The target was the biotin carboxyl carrier protein of acetyl-CoA carboxylase from Oscillospiraceae.

Target sequence: MSEFTVSEIKELIKAVQESKIAGLVYETQEFKLKIDGKKEKILQSAASAPMQQAPVVVAATAASQGDGGAEVSVSSSAQDASKLITSPIVGTYYNSPAPDQEPFVEVGQHVGKGDVVFIIESMKVMNEVPSEFSGTVAEILVQNGQAVEFGQPILRLE

Starting binder sequence: DSEMERVRRYARELVEDYEENIRLMKKAIERRGGGEAAERLIEFLERLLREMKEEFDEILREYPDPEEVRRRIQLVFILKNIKYYGESRKFLQ

All structures, and all gains, losses and neutral effects described here, were computed rather than measured.

The first mutant combined p.Asn81Phe and p.Tyr85Val in the binder's third helix. Asn81 had touched target Val125, while Tyr85 had contacted target Ile21, Pro88, Ile89 and Asn127 and hydrogen-bonded to the Glu128 backbone. By the model, this mutant was more likely to bind, and it became the parent sequence. Phe81 spread across target Ile89, Ser122, Met123, Val125 and Asn127, and Val85 retained Ile21 and Ile89. The ring probably covered this largely nonpolar patch better than the small amide, though the two changes were not separated.

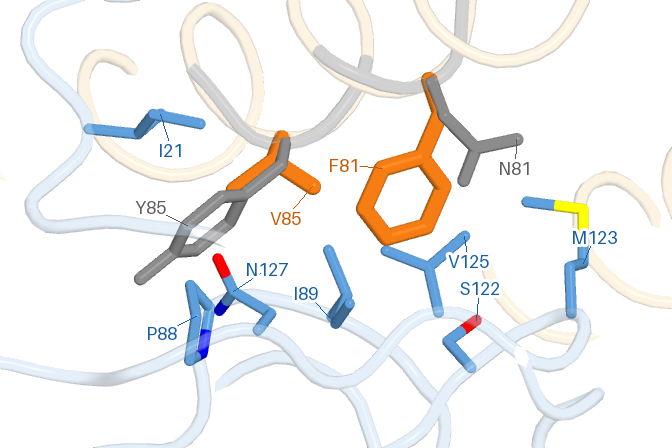
Binder changes p.Asn81Phe and p.Tyr85Val near target Ile21, Ile89, Met123 and Val125, with old side chains gray, new ones orange and target residues blue. Throughout, dashed lines are the polar contacts of just the one model drawn; a bond that most other predictions lack is treated as absent in the text.

The changes p.Leu75Phe and p.Ser88Val replaced third-helix residues lying against target Glu8 and Leu12, and target Phe150, respectively. Predicted binding became far less likely. Phe75 added target Phe4 and Glu11, and Val88 still met Phe150, but binder Met25, Leu79 and Leu92 each lost contact with part of the target. The branched valine may have crowded its surroundings, although the contacts did not explain so large a drop.

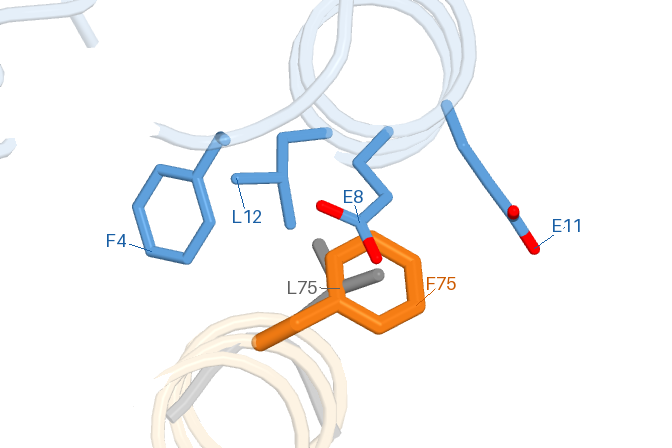
Binder change p.Leu75Phe beside target Phe4, Glu8, Glu11 and Leu12.

Next came p.Tyr84Val and p.Leu92Tyr. Tyr84 had rested on target Met123, and Leu92, near the binder's C-terminus, on target Pro88, Phe150 and Gly151. The model rated this mutant less likely to bind than the parent sequence. Val84 made no consistent contact, and Tyr92 kept only Phe150 and Gly151. Valine's low helix propensity or tyrosine's bulk could have been responsible.

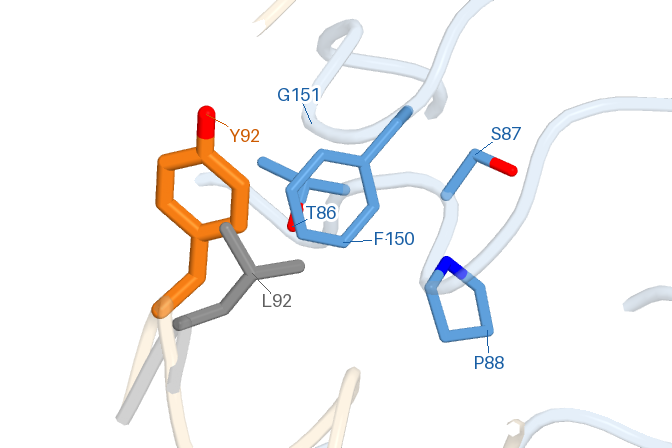
Binder change p.Leu92Tyr near target Pro88, Phe150 and Gly151.

Another mutant paired p.Arg32Val, at a first-helix residue touching target Phe150, with p.Phe81Leu, at the ring covering the target's Ile89, Met123 and Val125 patch. It was predicted to be less likely to bind. Val32 had no stable partner, and Leu81 reached only Val125. A new salt bridge from binder Arg89 to target Glu132 apparently did not offset the reduced nonpolar coverage.

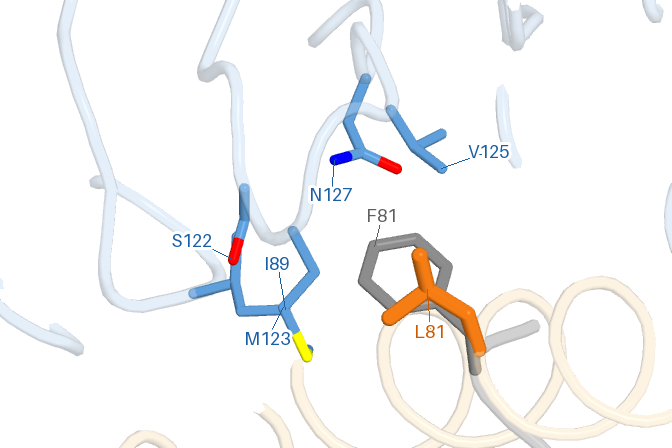
Binder change p.Phe81Leu against target Ile89, Ser122, Met123, Val125 and Asn127.

The changes p.Met25Phe, p.Arg71Lys and p.Phe81Met were tested together. Met25 had contacted target Val90 and Phe150, Arg71 had touched target Ser2 and Phe4 and formed a salt bridge with Glu8, and Phe81 had covered the patch around target Met123. The computed likelihood of binding fell. Lys71 preserved the arginine's contacts and Phe25 kept Phe150, but Met81 met only Met123. Loss of the broad ring at position 81 was again a plausible cause.

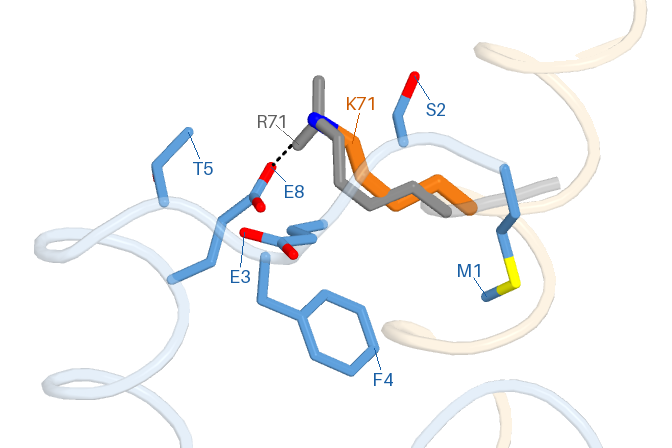
Binder change p.Arg71Lys near target Ser2, Phe4 and Glu8.

In the mutant with p.Ile29Trp and p.Leu75Gly, the original residues had lain against target Phe150, and target Glu8 and Leu12, respectively. Binding was less likely, according to the model. Trp29 remained on Phe150, whereas Gly75 only grazed Phe4 and Leu12, and binder Gln74 and Ile78 lost target Phe4. Glycine may have loosened the third helix, although a cost from the large tryptophan could not be excluded.

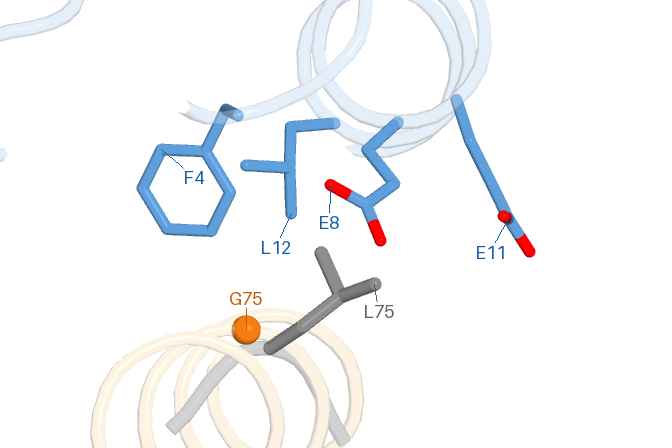
Binder change p.Leu75Gly beside target Phe4, Glu8 and Leu12.

Leu75, with its contacts to target Glu8 and Leu12, was also replaced by p.Leu75Ile, alongside p.Arg89Met. Arg89 had touched target Pro88 and hydrogen-bonded to the Lys20 backbone. The mutant was about as likely to bind as the parent sequence in the model, and was not retained. Ile75 added target Phe4, and Met89 lay against target Ile21, Pro88 and Pro130. Nonpolar contact may have compensated for the lost hydrogen bond.

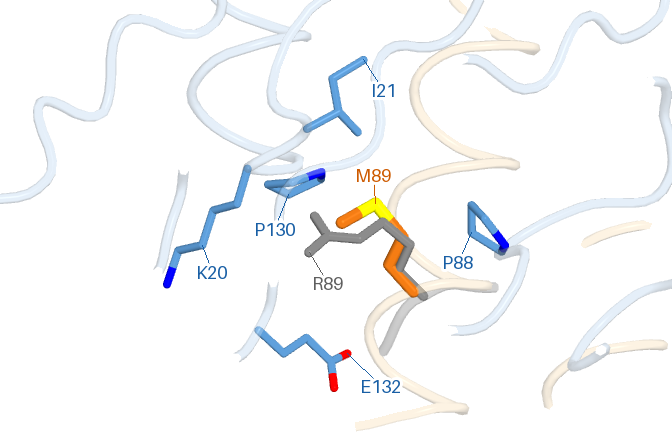
Binder change p.Arg89Met near target Lys20, Ile21, Pro88 and Pro130.

A further mutant carried p.Arg71Ala, p.Leu79Glu and p.Phe81Leu. These replaced the salt-bridge partner of target Glu8, a leucine against target Glu11 and Leu12, and the ring over the target's Met123 patch. The model judged it much less likely to bind. Ala71 and Glu79 hardly reached the target, and Leu81 held only Met123 and Val125. Although binder Arg72 took over the salt bridge, nonpolar contact shrank at several sites, and Glu79 may have been repelled by target Glu11.

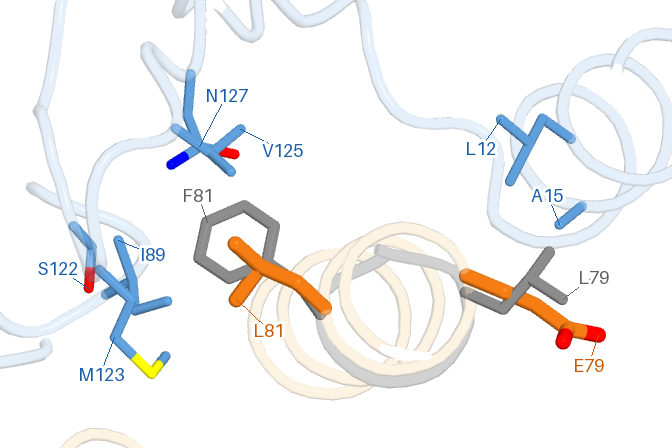
Binder changes p.Phe81Leu and p.Leu79Glu with target Leu12, Ala15, Met123 and Val125.

The combination of p.Arg71Tyr, p.Ile82Gln and p.Arg89Gln followed. Arg71 had paired with target Glu8, Ile82 had nestled among target Ala15, Val16, Ile21 and Leu24, and Arg89 had met target Lys20 and Pro88. This lowered the modelled likelihood of binding. Tyr71 lost the salt bridge, Gln82 retained only Leu24, and Gln89 only Pro88. A polar amide probably suited the hydrophobic pocket around position 82 poorly, and the missing charge pair may have added to the cost.

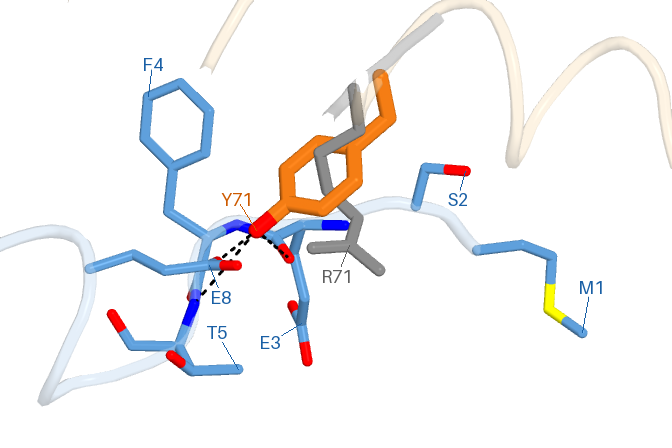
Binder change p.Arg71Tyr near target Ser2, Phe4 and Glu8.

With p.Leu75Asn and p.Tyr84Leu, the residues exchanged were those touching target Glu8 and Leu12, and target Met123, respectively. The predicted likelihood of binding was essentially unchanged, and the parent sequence stayed. Asn75 contacted target Phe4 and Glu8, while Leu84 only brushed target Ile89. This suggested that neither a hydrophobic residue at 75 nor a ring at 84 was essential.

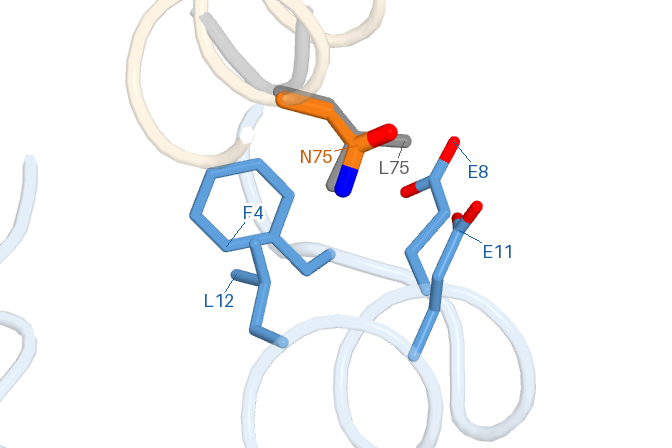
Binder change p.Leu75Asn beside target Phe4, Glu8 and Leu12.

The next pair was p.Met25Thr and p.Ile78Leu. Met25 had met target Val90 and Phe150, and Ile78 had sat against target Phe4, Leu12 and Tyr26. This mutant was more likely to bind, by the model, and both changes entered the parent sequence. Leu78 kept the same partners, Thr25 kept only Phe150, and binder Asn21 regained a hydrogen bond to the target Val90 backbone. The contacts offered no clear explanation, but leucine may have fitted the hydrophobic site or the helix better than isoleucine.

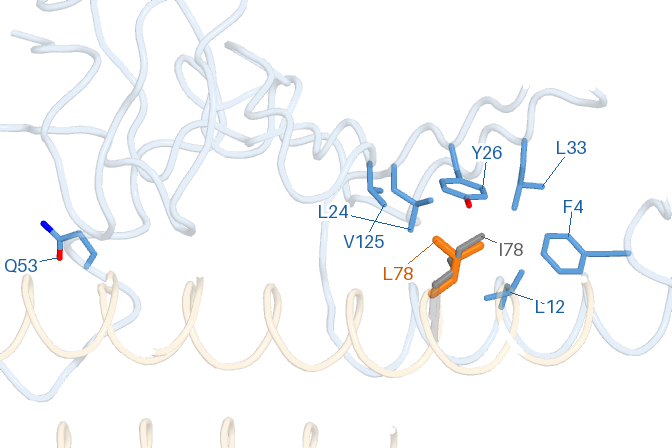
Binder change p.Ile78Leu among target Phe4, Leu12, Leu24 and Tyr26.

The changes p.Gln74Glu and p.Ser88Gly altered residues touching target Phe4 and Phe150, respectively. The model found binding neither more nor less likely, and the pair was set aside. Glu74 extended to target Tyr26 and Phe31, while Gly88 made only glancing contact with target Pro88 and Phe150. Either both changes were tolerated or their effects cancelled.

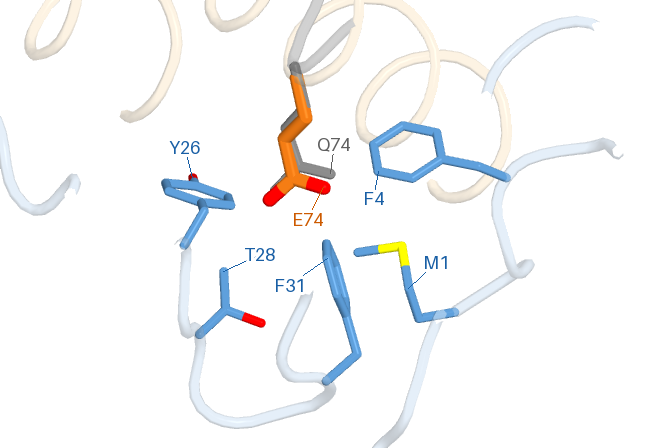
Binder change p.Gln74Glu near target Phe4, Tyr26 and Phe31.

Tyrosines were introduced by p.Glu67Tyr and p.Leu75Tyr. Glu67 had only skimmed target Met1 and Ser2, while Leu75 now contacted target Phe4, Glu8 and Leu12. The computed outcome was neutral, leaving the parent sequence in place. Tyr67 found no lasting partner, and Tyr75 added target Glu11 as binder Leu79 lost it. Position 75 thus appeared to accommodate a ring, which pointed to Val88 as the likelier problem in the earlier Phe75 mutant.

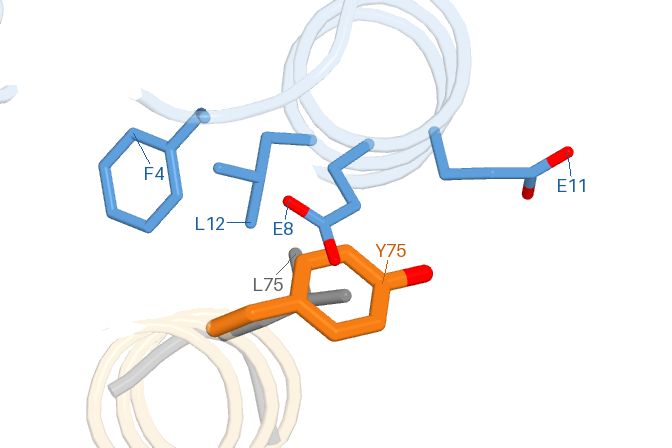
Binder change p.Leu75Tyr beside target Phe4, Glu8, Glu11 and Leu12.

One mutant combined p.Gln74Val, p.Phe81Trp and p.Leu92Ser. The original residues had contacted target Phe4, the patch around target Met123, and target Pro88, Phe150 and Gly151, respectively. It was predicted to be about equally likely to bind and was not carried forward. Val74 met target Met1, Phe4 and Tyr26, and Ser92 kept Phe150 while its backbone hydrogen-bonded to target Thr86. Trp81 covered the same patch as phenylalanine and hydrogen-bonded to target Asn127, consistent with a preference for an aromatic side chain there.

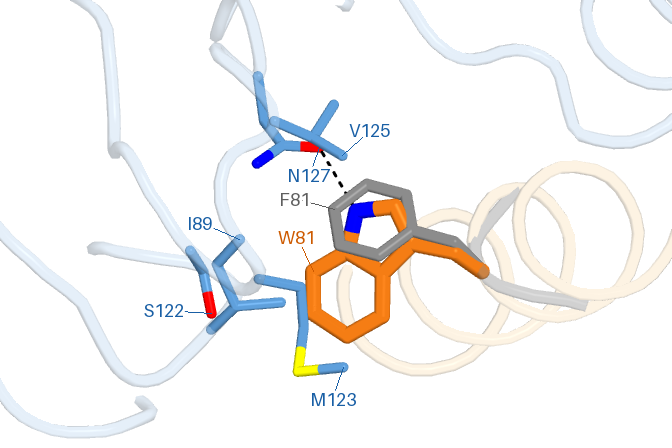
Binder change p.Phe81Trp against target Ile89, Ser122, Met123, Val125 and Asn127.

The changes p.Glu67Asp and p.Leu79Met replaced a residue at the fringe of target Met1 and Ser2 and one against target Glu11 and Leu12. The modelled likelihood of binding held level, so the parent sequence was kept. Asp67 remained marginal, and Met79 retained the leucine's partners and added target Ala15. Both changes conserved side-chain chemistry, which probably explained the similar result.

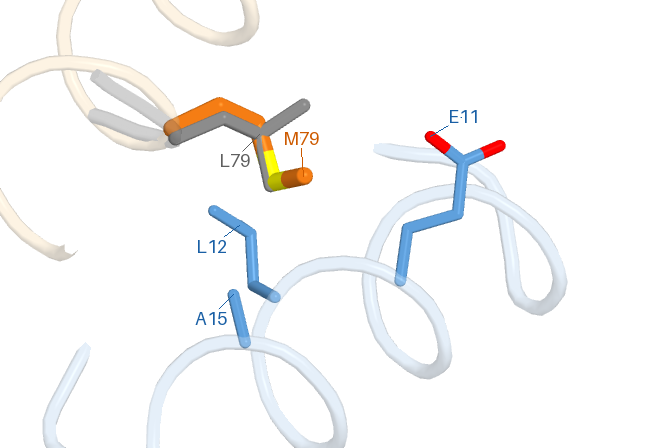
Binder change p.Leu79Met beside target Glu11, Leu12 and Ala15.

Another mutant contained p.Tyr18Phe, p.Glu67Arg and p.Lys90Arg. Tyr18 had rested on target Met123, Glu67 had grazed target Met1 and Ser2, and Lys90 had lacked a consistent target partner. Binding became more likely in the model, and all three changes were adopted. Phe18 stayed on Met123, Arg67 settled against Met1, and Arg90 still had no stable contact. Binder Tyr84 and Val85 also regained target Met123 and Ile89, respectively. A less polar ring beside Met123, or a positive charge near the target's acidic N-terminal region, may have helped, but no change was isolated.

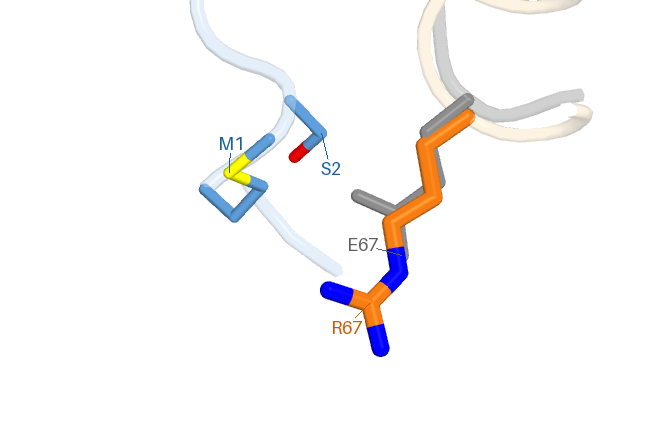
Binder change p.Glu67Arg near target Met1 and Ser2.

This mutant was the best design overall, carrying p.Tyr18Phe, p.Met25Thr, p.Glu67Arg, p.Ile78Leu, p.Asn81Phe, p.Tyr85Val and p.Lys90Arg. By the model, it was far more likely to bind than the starting binder, and its interface was predicted with confidence.

Final binder sequence: DSEMERVRRYARELVEDFEENIRLTKKAIERRGGGEAAERLIEFLERLLREMKEEFDEILREYPDPREVRRRIQLVFLLKFIKYVGESRRFLQ

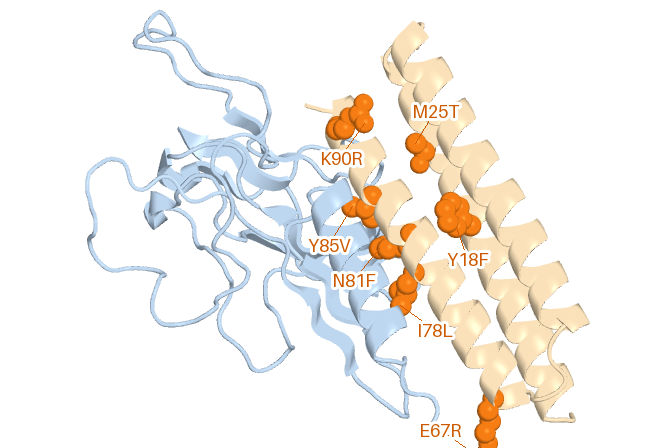
The final complex, with the target pale blue, the binder pale orange and the side chains that differ from the start as orange spheres.

Because every mutant carried several changes, preferences at single positions remained inferences. The predictions favored a largely hydrophobic third helix, with an aromatic residue at binder position 81 over target Ile89, Met123 and Val125, leucine at 78 against target Phe4, Leu12 and Tyr26, and nonpolar residues at 79 and 82 along the target's N-terminal helix. In the best design, binder Phe18, Phe77 and Tyr84 also surrounded target Met123, while binder Thr25, Ala28, Ile29, Phe91 and Leu92 gathered around target Phe150. Binder Arg71 and Arg31 formed salt bridges with target Glu8 and Glu149, and binder Tyr10 and Asn21 hydrogen-bonded to target Tyr26 and Ser122. Binder positions 74 and 75 tolerated varied side chains. The predictions disfavored mutants with leucine or methionine at 81, glutamate at 79, glutamine at 82, glycine at 75, valine at 84 or 88, or a replacement for Arg71.